Substitutions in a nanobody against a Rhizobium MurR/RpiR family regulator

An arginine followed by a pair of leucines marks one loop of the target, a MurR/RpiR family transcriptional regulator from an unclassified Rhizobium. The binder was a nanobody, and each chain is numbered sequentially, without an antibody numbering scheme. All structures and binding outcomes here were computed, and none was measured experimentally.

Target sequence: MVRAQSRLCAPKDLEAFRQMIATRLLVFPDRSERVARLALDRPEAIAFGTLQSVARECAVANTTVFRAAQAAGFDGFADFRMMFIRHVRSRHKEK

Starting nanobody: QVQLVESGGGLVQAGGSLRLSCAASGFTFSVWRMEWYRQAPGKEREGLALISDTGHGTRYADSVKGRFTISRDNAKNTVYLQMNSLKPEDTAVYYCNVERPGDDDDYEQYWGQGTQVTVSA

Residues belong to the nanobody unless marked as the target's. The starting design served as the first lead, and each variant was built on and compared with the current lead.

1. Changing leucine 50 to alanine and glutamate 99 to arginine reduced predicted binding. Leu50, in CDR2, had rested against target Leu8, Cys9 and Leu25, while Glu99, in CDR3, had formed a salt bridge with target Arg3. The variant could not be placed reliably. Lost hydrophobic bulk or charge repulsion could have been responsible.

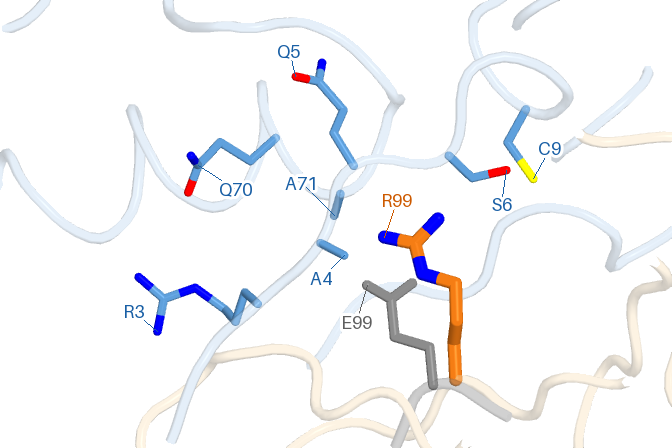
Glutamate 99 to arginine near target Arg3, Gln5 and Gln70, with the old side chain gray, the new one orange and target residues blue. Each close-up shows one of several predicted models, with close polar atoms joined by dashes; the text goes by what most predictions agree on, which may be fewer bonds.

2. Glutamate 99 to glutamine was predicted to be helpful. The neutral amide gave up the salt bridge and only grazed target Arg7 and Gln70. Elsewhere, Arg33, Asp105 and Trp111 gained contact with target Leu25, Thr63 and Val2, respectively, while Pro101 and Gln109 lost contacts. This rearrangement may have outweighed the salt bridge. The variant became the current lead.

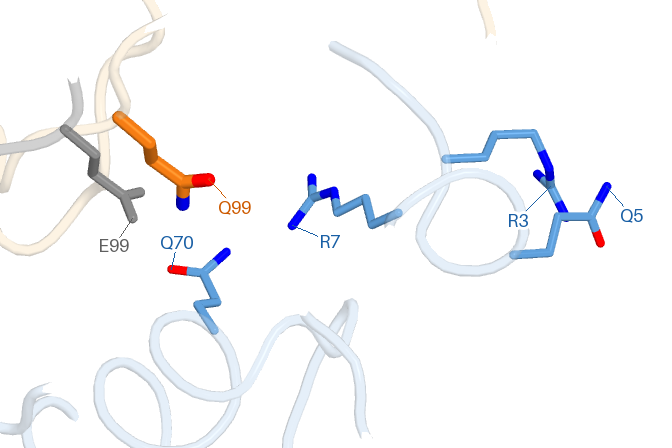
Glutamate 99 to glutamine, with target Arg3, Arg7 and Gln70.

3. Predicted affinity decreased with leucine 48 to glutamine, leucine 50 to valine and tyrosine 107 to tryptophan. Framework position 48 stayed peripheral, and Val50 kept the leucine's partners. In CDR3, Trp107 reached beyond target Ala71 to Ala4 and Pro29, but the nanobody shifted, and Arg33 and Arg59 lost packing against target Leu25 and Leu8. The larger ring may have disturbed the fit, although its effect was not isolated.

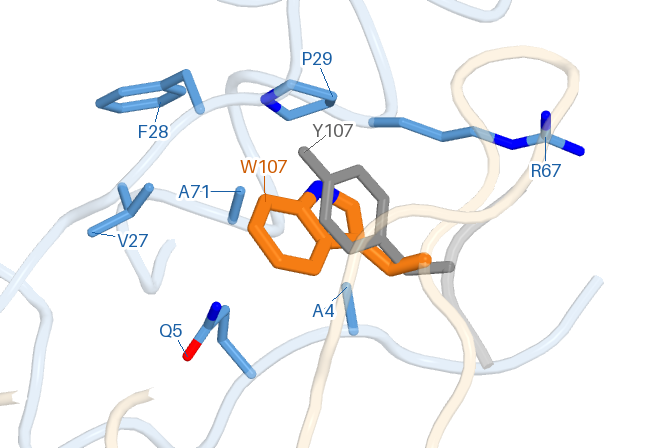
Tyrosine 107 to tryptophan, overlaid in the new pose, with target Ala4, Pro29 and Ala71.

4. Leucine 50 to alanine with aspartate 105 to tyrosine produced a large predicted loss. Asp105, in CDR3, had lain against target Thr63 and formed a salt bridge with target Arg67. As with the earlier Ala50 variant, no dependable binding orientation emerged, suggesting that a methyl group was too small for the target's hydrophobic patch.

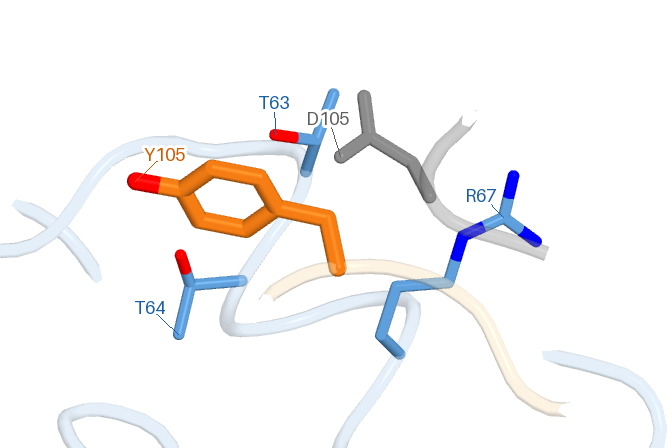
Aspartate 105 to tyrosine, with target Thr63, Thr64 and Arg67.

5. Predicted binding was reduced by leucine 48 to arginine with aspartate 105 to tyrosine. Arg48, like the leucine, only skimmed target Leu8. Tyr105 lay against target Pro29, Ser32, Thr64 and Arg67 and hydrogen-bonded to the backbone of that serine. These additions apparently did not compensate for losing the salt bridge and the packing of Arg33 against target Leu25.

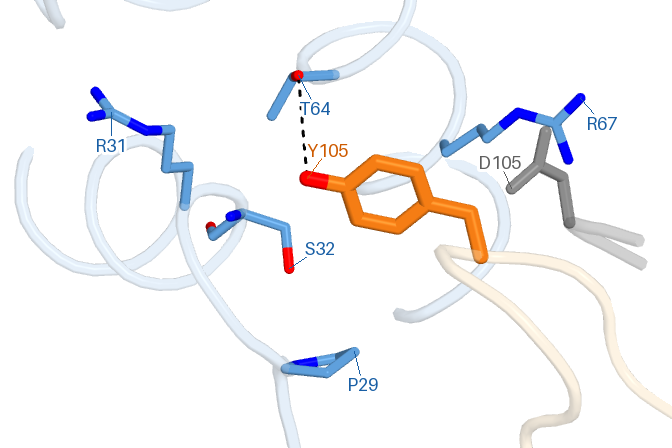
Aspartate 105 to tyrosine, overlaid in the new pose, with target Pro29, Ser32 and Arg67.

6. Aspartate 53 to serine sharply decreased predicted affinity. This CDR2 aspartate had formed a salt bridge with target Arg24, and without it the complex could not be modelled with confidence. Serine is short and uncharged, so the result pointed to that charge pair as an anchor.

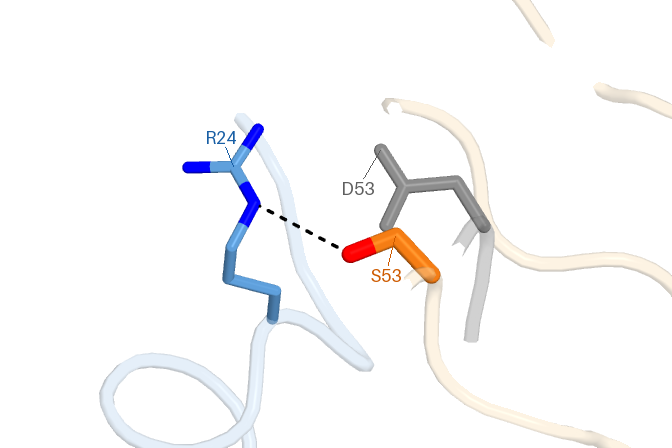
Aspartate 53 to serine, with target Arg24.

7. Glutamate 46 to leucine with serine 52 to glutamine left predicted binding essentially unchanged. Framework Glu46 had brushed target Ser6, whereas Leu46 leaned on target Gln5. In CDR2, Ser52 had lain against target Arg24, whereas Gln52 hydrogen-bonded to the backbone of target Gln70. The nanobody sat differently, so the tie said little about tolerance in the original orientation. The current lead was kept.

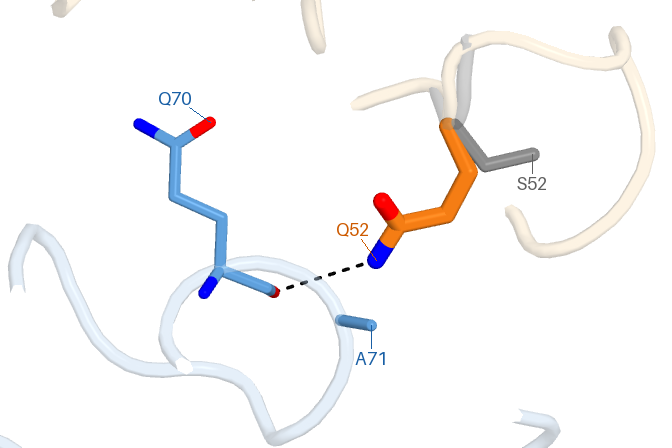
Serine 52 to glutamine, overlaid in the new pose, with target Gln70 and Ala71.

8. Together, glycine 47 to threonine, leucine 48 to methionine and glutamine 99 to leucine were predicted to be harmful. Framework Gly47 had shared a backbone-to-backbone hydrogen bond with target Ser6. Thr47 also hydrogen-bonded to that serine and contacted target Leu8, while Met48 and Leu99 made only glancing contact. The nanobody shifted and Trp111 left target Val2, perhaps because a side chain at 47 crowded the target's strand.

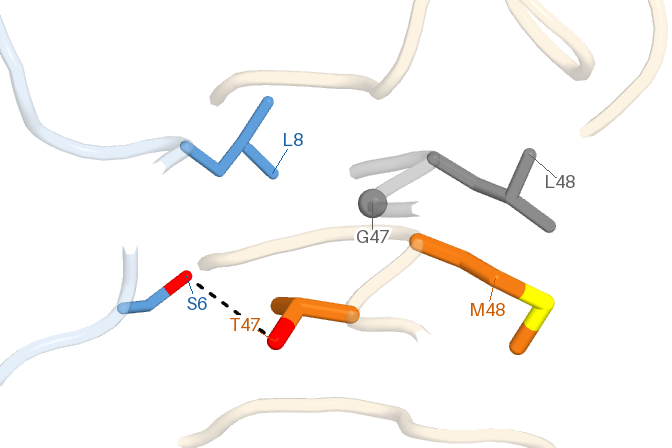
Glycine 47 to threonine and leucine 48 to methionine, with target Ser6 and Leu8.

9. Leucine 48 to arginine, aspartate 105 to tyrosine and aspartate 106 to leucine gave a large predicted gain. Arg48 remained peripheral and Tyr105 only grazed target Arg67. In CDR3, Asp106 had hardly reached target Arg67 and Gln70, but Leu106 settled against target Phe66, and the backbone of Tyr107 gained a hydrogen bond to target Gln70. Only Leu106 distinguished this variant from variant 5, so it made the difference in this background, probably by covering the aromatic ring with a nonpolar side chain. All three substitutions were carried forward.

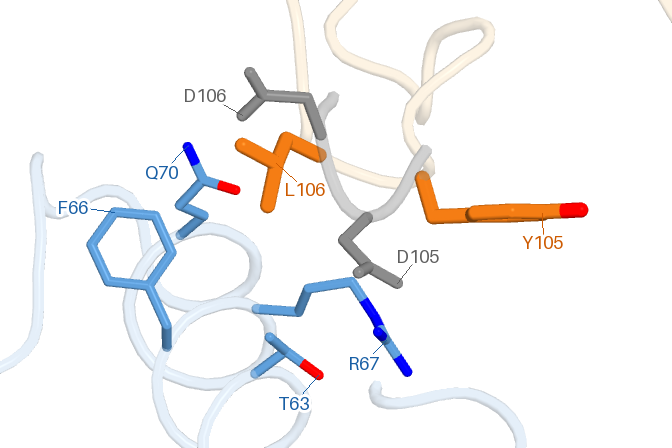
Aspartate 105 to tyrosine and aspartate 106 to leucine, with target Phe66, Arg67 and Gln70.

10. Predicted binding was greatly reduced by leucine 50 to proline with serine 52 to glycine. The original pair had covered target Leu8, Cys9, Arg24 and Leu25, and the variant found no reliable placement. Proline restricts the backbone and glycine loosens it, so either could have distorted CDR2 as well as removing contact surface.

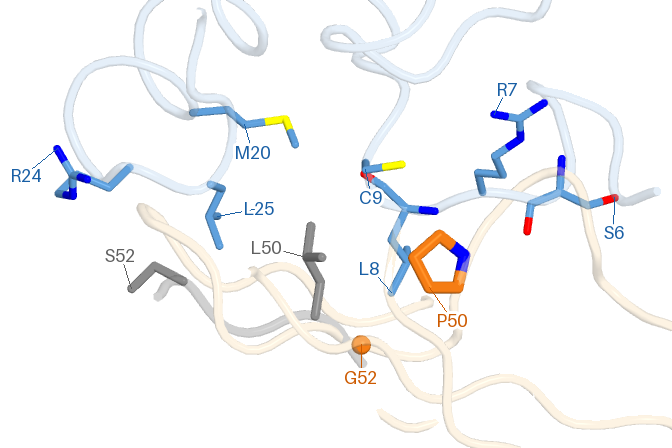
Leucine 50 to proline and serine 52 to glycine, overlaid in the earlier pose, with target Leu8, Cys9, Arg24 and Leu25.

11. Glutamate 46 to aspartate decreased predicted affinity. Both acids made only marginal contact around target Ser6. Nearby framework contacts rearranged, Tyr37 exchanged target Val2 for Ala4, and Gln99 lost the hydrogen bond it had by then formed to the backbone of target Gln70. The direct contacts did not explain the loss.

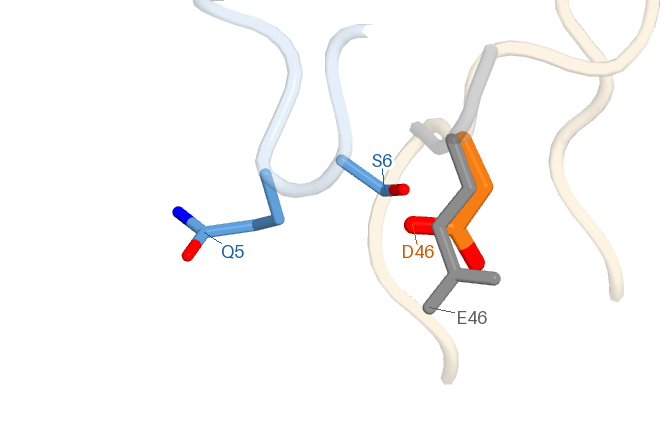
Glutamate 46 to aspartate, with target Gln5 and Ser6.

12. Glutamine 99 to valine was predicted to be harmless, though no improvement. Valine gave up the hydrogen bond to target Gln70 and made no lasting contact, while Arg33 traded a hydrogen bond to target Ala71 for packing against target Leu25. The glutamine's hydrogen bond therefore seemed dispensable, but the current lead retained Gln99.

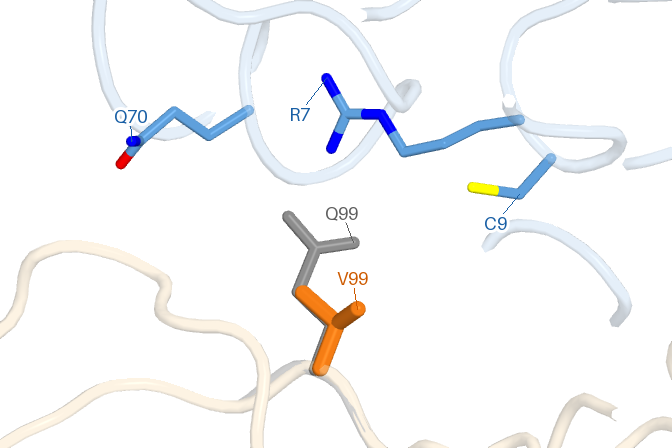
Glutamine 99 to valine, with target Arg7, Cys9 and Gln70.

13. A large predicted loss followed aspartate 53 to phenylalanine with tyrosine 107 to histidine. Asp53 had paired with target Arg24, and Tyr107 had lain against target Gln70 and Ala71. The variant's placement was uncertain. Given variant 6, removing the negative charge could have sufficed, leaving the effect of histidine unknown.

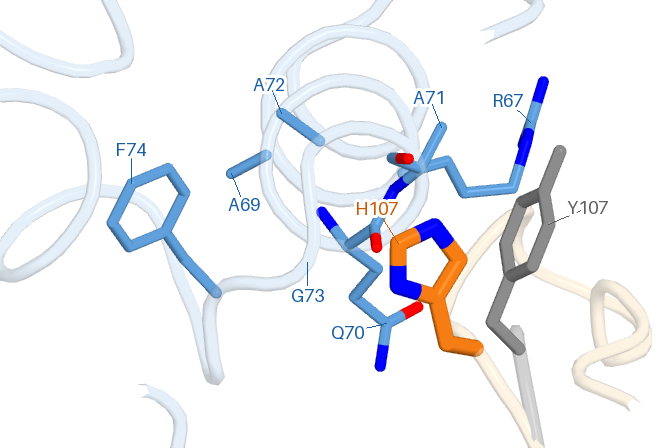
Tyrosine 107 to histidine, overlaid in the earlier pose, with target Gln70 and Ala71.

14. Arginine 48 to tyrosine, leucine 50 to isoleucine and tyrosine 107 to isoleucine greatly reduced predicted binding. Tyr48 stayed peripheral, Ile50 kept target Leu8 and Leu25 but lost Cys9, and Ile107 had no persistent partner. The nanobody shifted, breaking the backbone bond between Gly47 and target Ser6. Side-chain shape probably mattered at 50 or 107, since hydrophobicity alone did not preserve their contacts.

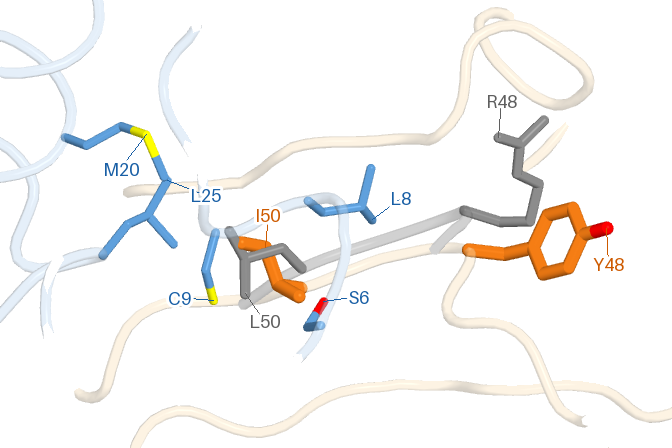
Leucine 50 to isoleucine and arginine 48 to tyrosine, with target Leu8, Cys9 and Leu25.

15. Predicted affinity fell steeply with glycine 47 to tyrosine, aspartate 53 to tyrosine and tyrosine 105 to glutamine. No credible complex was obtained. Tyr105 had offered little contact to lose, so the likelier causes were the missing salt bridge to target Arg24 and a bulky ring where Gly47 had met target Ser6.

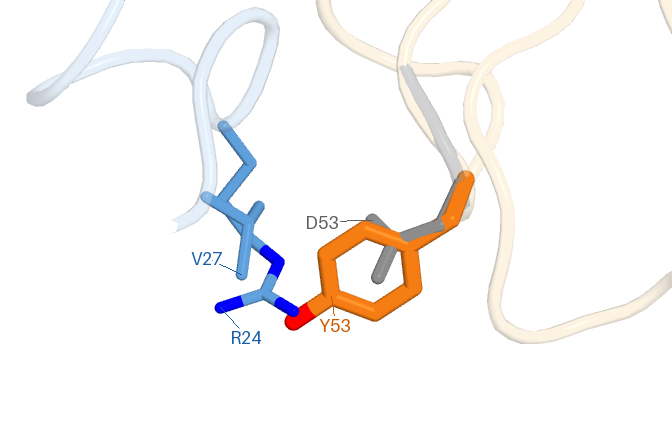
Aspartate 53 to tyrosine, overlaid in the earlier pose, with target Arg24 and Val27.

16. Phenylalanine 29 to isoleucine with threonine 54 to aspartate improved predicted binding. Position 29, in CDR1, made no sustained target contact before or after. Position 54, in CDR2, remained at the fringe of target Arg24, and Arg33 lost its hydrogen bond to target Ala71. The contacts did not account for the gain, although extra negative charge near the arginine may have helped. Both substitutions entered the current lead.

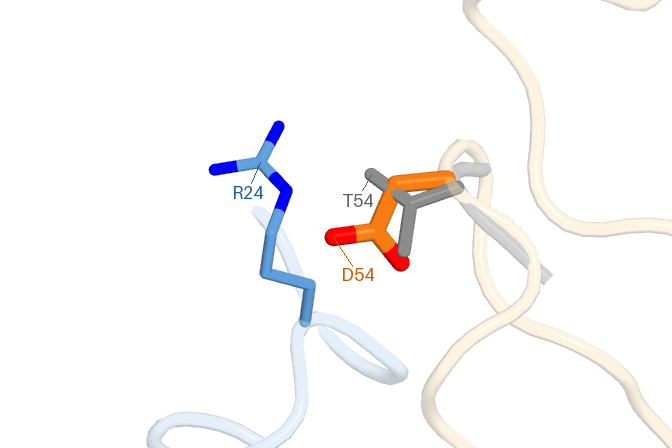
Threonine 54 to aspartate, with target Arg24.

17. Glycine 47 to glutamate, serine 52 to glycine and aspartate 54 to tyrosine were predicted to be very harmful. The variant had no well-defined orientation. It added bulk beside target Ser6, removed the serine that had contacted target Arg24 and Leu25, and withdrew a negative charge near that arginine. Any of these could have contributed.

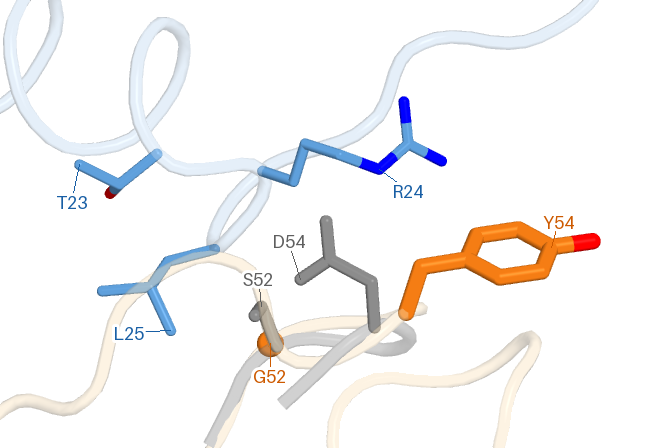
Serine 52 to glycine and aspartate 54 to tyrosine, overlaid in the earlier pose, with target Thr23, Arg24 and Leu25.

Variant 16 was the best design overall, with a confidently modelled interface and predicted binding far better than at the start. It carried Ile29, Arg48, Asp54, Gln99, Tyr105 and Leu106.

Final nanobody: QVQLVESGGGLVQAGGSLRLSCAASGFTISVWRMEWYRQAPGKEREGRALISDDGHGTRYADSVKGRFTISRDNAKNTVYLQMNSLKPEDTAVYYCNVQRPGDDYLYEQYWGQGTQVTVSA

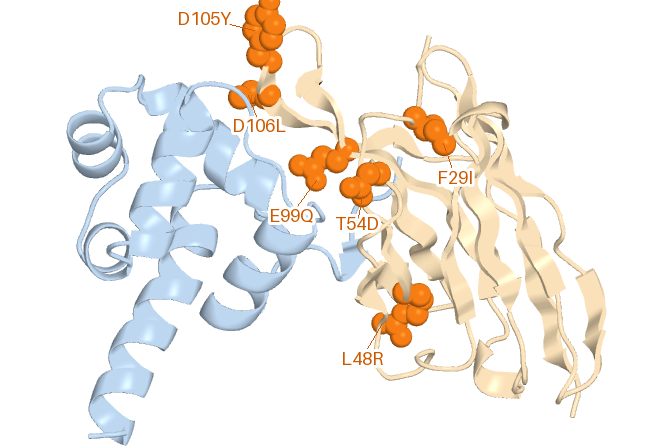
The whole final complex, with the target pale blue, the nanobody pale orange and side chains that differ from the start as orange spheres.

The predictions favored a binder that offered aspartate at 53 to target Arg24 and leucine at 106 to target Phe66, the contacts best supported by direct comparisons. They also favored leucine at 50 for the target's Leu8, Cys9 and Leu25 patch, tyrosine at 107 against target Gln70 and Ala71, and glycine at 47 beside target Ser6, although these positions were only ever changed in combinations. Arg33 and Arg59, never varied, added packing and hydrogen bonds to the target backbone at Leu25 and Leu8. At 99, neutral glutamine was preferred to glutamate, and valine later served about as well.

The changes to avoid, on these predictions, were removing the charge at 53 and shortening Glu46 to aspartate. Less certainly, they included shrinking or reshaping Leu50, replacing Tyr107, adding a side chain at 47 and putting glycine at 52.